Side-chain substitutions in a minibinder against a Novel toxin 15 domain-containing protein

The site on this Novel toxin 15 domain-containing protein, from the Terrabacteria group, mixes acidic, basic and nonpolar side chains across helices and loops. A binder has to cover nonpolar surface without stranding the charges nearby. All structures and binding outcomes here come from a computational model, and none is measured experimentally.

Target sequence: MNFKRKDKHDSKEFTRQLKDQEKGMNELTVDEYLKNRDRYIAEGRAIEGNAAQKMARQEALKDKIAELRKQGLSRADATKKASEWLETKAALHNPDQIAGGRADIIGGMGDKRVNSSIGSQWKYRIDVVDEQIREIAKNMSPDQLKNTYLNVKLTH

Starting binder sequence: MLRPPGDDGDPDALREALASLRRRIARMRRSFGYMFRGIEEDGDSGSSPRSKARKRRALERRYRRYLREYESRARSLLRRIAAAA

The 85-residue binder has an N-terminal loop and two helices, and the model initially cannot place it reliably on the target. Substitutions are always in the binder, and each variant is compared with the incumbent, the best design so far.

1. Methionine stands in place of Phe32, a first-helix residue with no established partner. The substitution is predicted to be damaging. The binder still has no reliable placement, so contacts cannot explain the result.

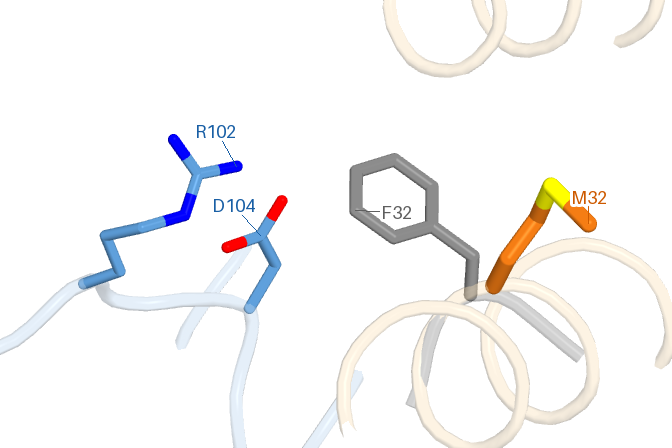
Methionine in place of Phe32 near target Arg102 and Asp104, with the old side chain gray, the new one orange and target residues blue. In every panel, a dashed line is a polar contact in that particular model; a bond that most other predictions lack is treated as absent in the text.

2. This variant has phenylalanine in place of Tyr34 in the first helix, and glutamate in place of both Arg62 and Arg73 in the second. None has known contacts. Together they are predicted to be damaging. Docking remains uncertain, and the lost hydroxyl cannot be judged apart from the charge reversals.

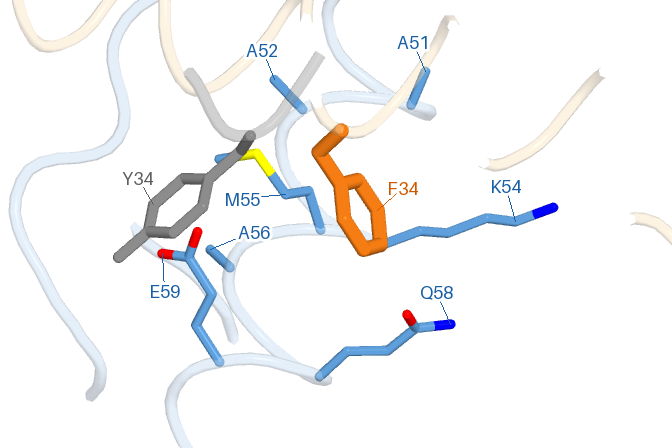
Phenylalanine in place of Tyr34, with target Ala52, Met55, Ala56 and Glu59.

3. The second helix receives lysine in place of Glu69 and leucine in place of Arg80, neither with a defined partner. The prediction is that this pair is damaging. No dependable complex emerges to show why.

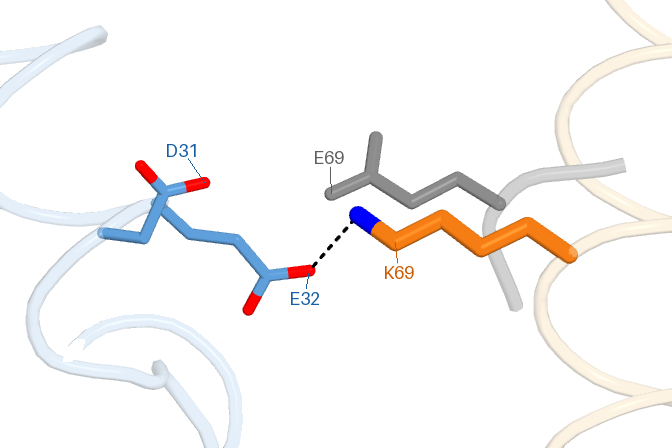
Lysine in place of Glu69, with target Asp31 and Glu32.

4. Glutamine in place of Leu2 and tryptophan in place of Arg3 alter the loop, while leucine in place of Gly38 alters the first helix. The original residues have no assignable contacts. This combination is predicted to be damaging. The binder stays unplaced, leaving the cause open.

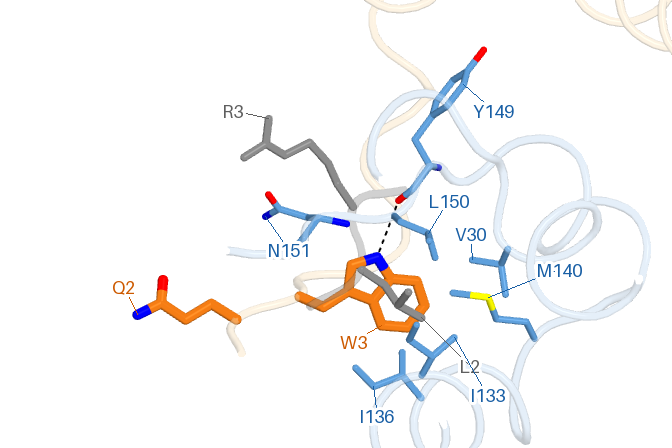
Glutamine in place of Leu2 and tryptophan in place of Arg3, with target Val30, Ile136, Tyr149 and Leu150, and the old binder superposed on the new pose.

5. The only substitution is tryptophan in place of Leu2, which has no settled partner in the loop. It is predicted to be tolerated, with little change either way. The larger side chain brings no defined binding mode, and the starting design remains the incumbent.

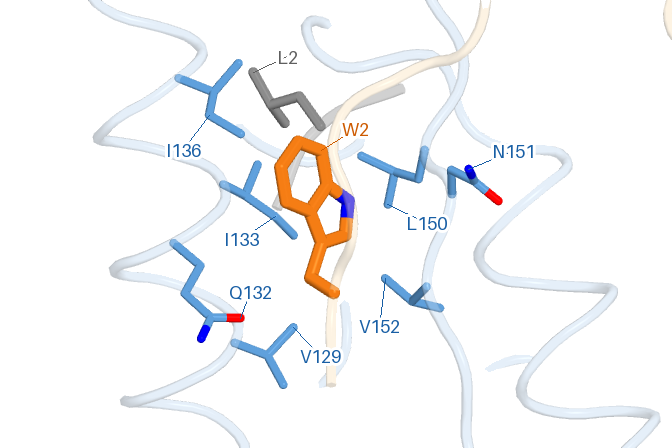
Tryptophan in place of Leu2, with target Ile133, Ile136, Leu150 and Val152, and the old binder superposed on the new pose.

6. Tryptophan in place of the loop's Pro5 accompanies histidine in place of the first helix's Ser31, both without known contacts. The predicted effect is damaging. Both add bulk, but without a credible complex the loss cannot be traced to either.

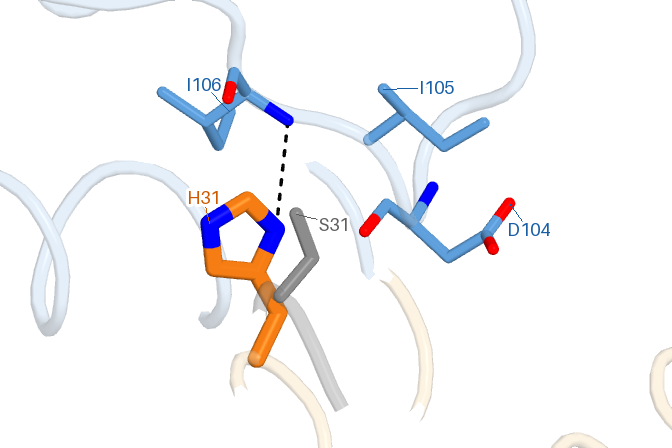
Histidine in place of Ser31, with target Asp104, Ile105 and Ile106.

7. Phenylalanine in place of Tyr34, still without a defined partner, is now tested alone. It is predicted to be strongly advantageous, and this variant becomes the incumbent. The binder takes up a definite position, with Phe34 against target Met55 and Glu59. Removing the hydroxyl probably lets the ring lie on this helical surface without burying an unpaired polar group. In hindsight, the loss in variant 2 points to one or both glutamates.

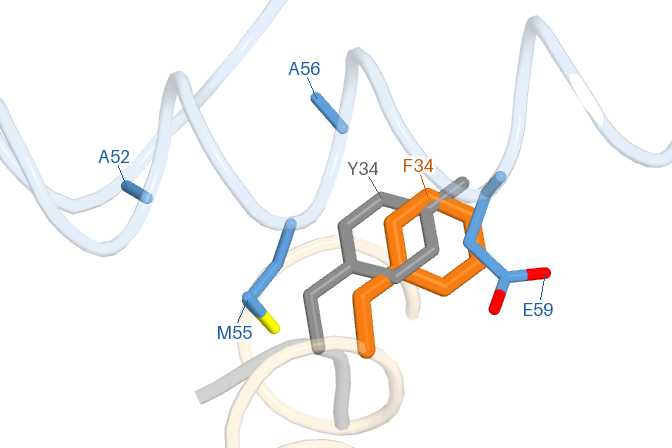
Phenylalanine in place of Tyr34, with target Ala52, Met55, Ala56 and Glu59.

8. The second helix carries glutamate in place of Tyr66, whose ring rests on target Arg102 and Asp104. This is predicted to be damaging. Glu66 forms a salt bridge with Arg102, but binder Phe32 leaves target Asp104, binder Met35 leaves target Met55, and binder Arg24 loses its salt bridge to target Glu27. The new contacts apparently do not repay these losses, and a carboxylate may sit poorly near Asp104.

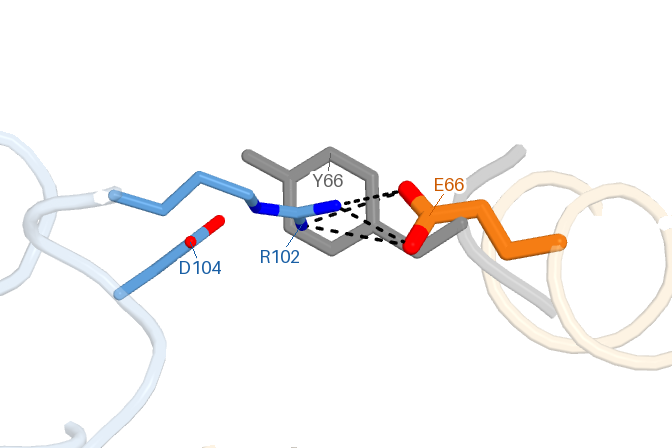
Glutamate in place of Tyr66, with target Arg102 and Asp104.

9. This variant combines glutamate in place of Leu2, arginine in place of Phe34 and aspartate in place of Glu69. On the target, Leu2 nestles among Val30, Ile136, Thr148 and Leu150, Phe34 covers Met55 and Glu59, and Glu69 pairs with Arg102. The set is predicted to be severely damaging. The defined binding mode disappears. Putting charges on largely nonpolar patches is a likely cause, although the shorter reach of Asp69 could contribute.

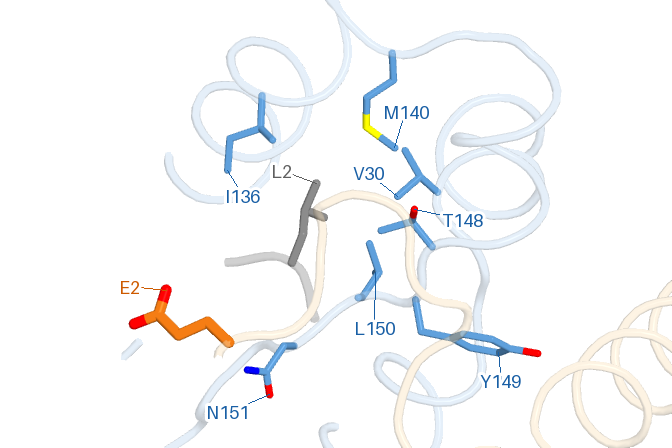
Glutamate in place of Leu2, with target Val30, Ile136, Thr148 and Leu150, and the variant superposed on the earlier design's pose.

10. Histidine in place of Arg3 is paired with glutamate in place of Tyr66. Arg3 lies against target Tyr149 and shares a backbone hydrogen bond with it, while Tyr66 lies on target Arg102 and Asp104. The prediction marks the pair as severely damaging. His3 keeps the backbone bond but packs against target Asn151 instead, Glu66 again pairs with Arg102, and binder Met1 loses target Ile133. The drop exceeds that for Glu66 alone, suggesting that histidine adds a cost, perhaps by unsettling the loop.

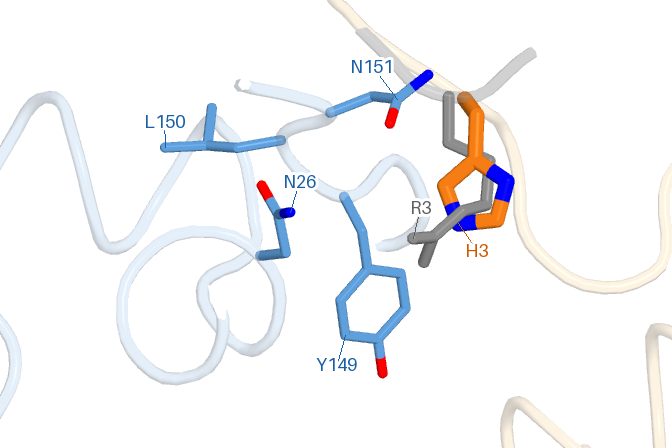
Histidine in place of Arg3, with target Asn26, Tyr149, Leu150 and Asn151.

11. The substitutions are tyrosine in place of Arg27 and tryptophan in place of both Arg30 and Arg62. Binder Arg27 forms a salt bridge with target Glu27, Arg30 grazes target Ile106 and Gly107, and Arg62 touches target Glu48 while pairing with target Asp104. The variant is predicted to be severely damaging. The model can no longer place the binder. Bulky neutral rings cannot replace those salt bridges, which may explain the loss, though no single substitution is isolated.

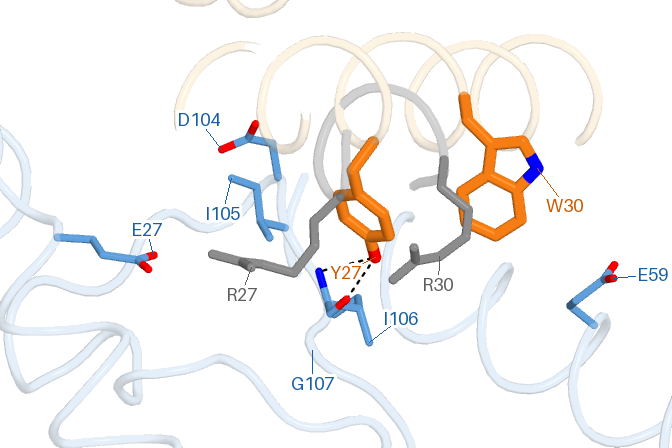
Tyrosine in place of Arg27 and tryptophan in place of Arg30, with target Glu27, Glu59, Ile106 and Gly107.

12. Lysine in place of Arg3 comes with asparagine in place of Ser31. Arg3 runs alongside target Tyr149, and Ser31 hydrogen-bonds to the backbone of target Asp104 and Ile106. These modest changes are predicted to be severely damaging. No reliable placement survives. Lysine lacks arginine's flat guanidinium group, and asparagine may be too large for serine's niche; either could be responsible.

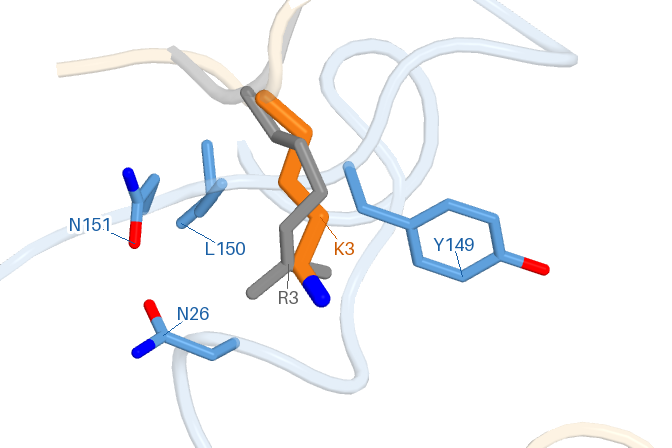
Lysine in place of Arg3, with target Asn26, Tyr149, Leu150 and Asn151.

13. This variant has isoleucine in place of Met1, methionine in place of Phe34 and serine in place of Tyr66. On the target, Met1 touches Gln132, Ile133 and Val152 and bonds backbone to backbone with Asn151, Phe34 meets Met55 and Glu59, and Tyr66 meets Arg102 and Asp104. The combination is predicted to be tolerated, and the incumbent stays. Ile1 retains all but the Gln132 contact, Met34 adds target Ala56, and Ser66 hydrogen-bonds to Arg102. Nonpolar character at 1 and 34 may matter more than exact shape, and a ring at 66 seems dispensable here, although gains and losses could cancel.

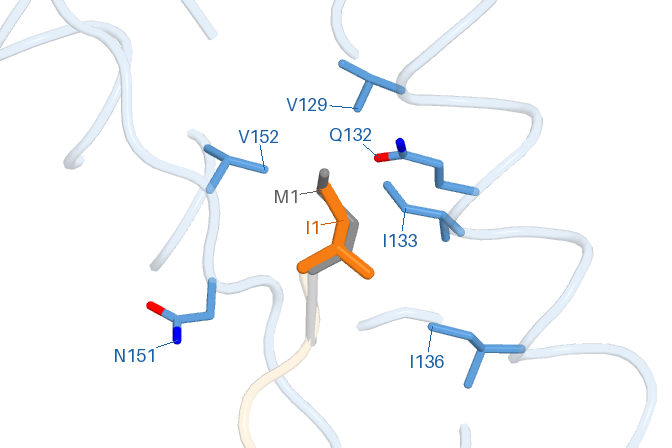
Isoleucine in place of Met1, with target Gln132, Ile133, Asn151 and Val152.

14. Asparagine in place of Leu21 joins glutamine in place of Arg73. Leu21, in the first helix, has no persistent target contact, whereas Arg73 touches target Thr29 and forms a salt bridge with target Glu32. The pair is predicted to be advantageous and is carried forward in a new incumbent. Asn21 remains off the interface, and Gln73 keeps Thr29 but gives up the salt bridge. Binder Arg24 trades its salt bridge with target Glu27 for packing and a bond to that residue's backbone. These contacts do not readily explain the gain.

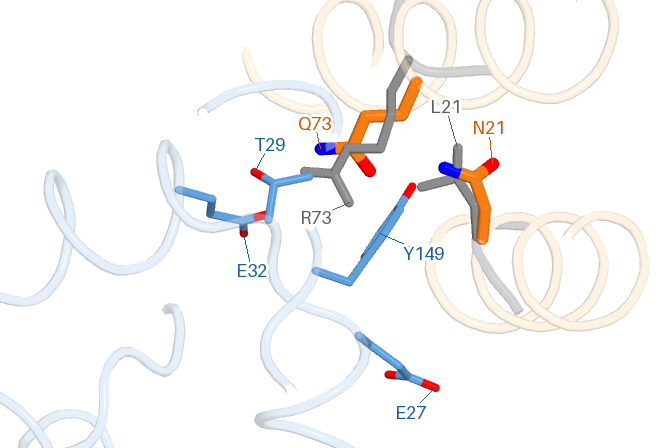
Glutamine in place of Arg73 and asparagine in place of Leu21, with target Glu27, Thr29, Glu32 and Tyr149.

15. The variant carries leucine in place of Pro4, alanine in place of Met35 and tyrosine in place of Gly38. Pro4 has no lasting contact, Met35 lies against target Ala52, Met55 and Asp104, and Gly38 only brushes target Met55. Together they are predicted to be advantageous, and all pass into the new incumbent. The binder shifts: Leu4 reaches target Asn147, Ala35 meets target Glu48, and Tyr38 spreads across target Ile47, Asn50, Ala51 and Lys54. The ring plausibly covers fresh surface while alanine makes room for the move, but their contributions are not separated.

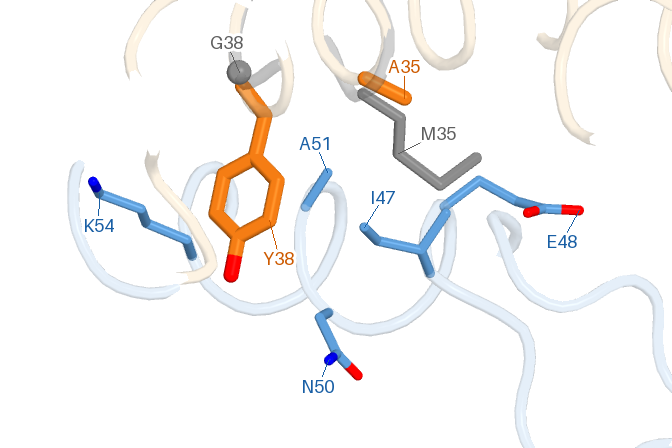
Alanine in place of Met35 and tyrosine in place of Gly38, with target Ile47, Glu48, Asn50, Ala51 and Lys54, and the old binder superposed on the new pose.

16. The first helix receives glutamate in place of Arg23 and leucine in place of Arg24. Arg23 has no regular partner. Arg24 pairs with target Glu32 and hydrogen-bonds to the backbone of target Arg102, despite their like charges. The predicted result is severely damaging. Neither new residue holds a contact, and binder Arg27 loses target Ile105 and Ile106. Losing the polar anchor at 24 is the likelier cause, though the charge reversal at 23 is not excluded.

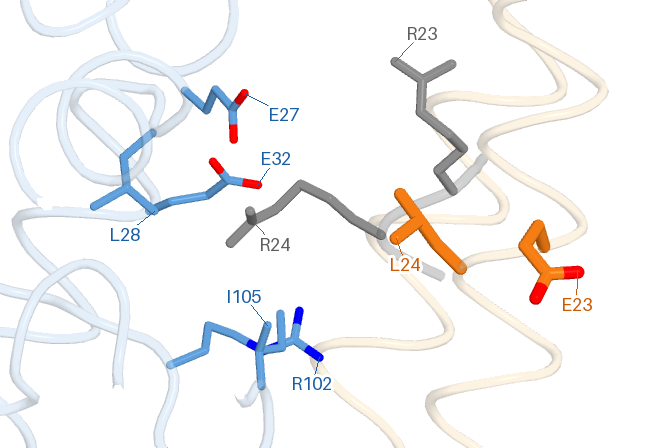
Leucine in place of Arg24 and glutamate in place of Arg23, with target Glu27, Glu32, Arg102 and Ile105.

The best design overall is variant 15, which differs from the start at Leu4, Asn21, Phe34, Ala35, Tyr38 and Gln73. It is predicted to bind far better, with a confidently modelled interface.

Final binder sequence: MLRLPGDDGDPDALREALASNRRRIARMRRSFGFAFRYIEEDGDSGSSPRSKARKRRALERRYRRYLREYESQARSLLRRIAAAA

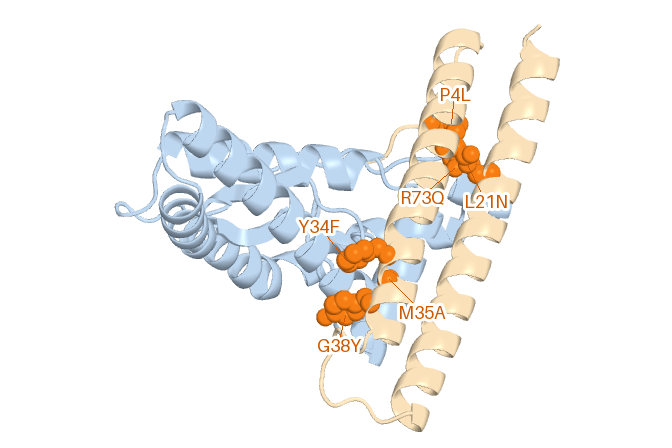
The final complex, with the target pale blue, the binder pale orange and side chains that differ from the start as orange spheres.

The predictions favor a nonpolar side chain at binder position 34 against target Met55, with phenylalanine in place of tyrosine the only gain traced to a single substitution. Nearby, they favor small Ala35 together with aromatic Tyr38. The binder's N-terminal loop supplies another anchor, with nonpolar Met1 and Leu2 against target Ile133, Ile136 and Val30, and Arg3 running backbone to backbone with target Tyr149.

Around these patches, the favored design is polar. Binder Arg24, Arg62 and Arg79 pair with target Glu32, Glu48 and Asp143, respectively, while binder Arg27 and Ser31 hold the target loop from Asp104 to Ile106. Binder Tyr66 and Gln73 offer neutral hydrogen-bonding groups.

The predictions disfavor glutamate at 66, even though it makes a salt bridge. On evidence from combined substitutions only, they also disfavor charges at 2 and 34, larger residues at 31, and replacing the arginines at 3, 24, 27 and 62.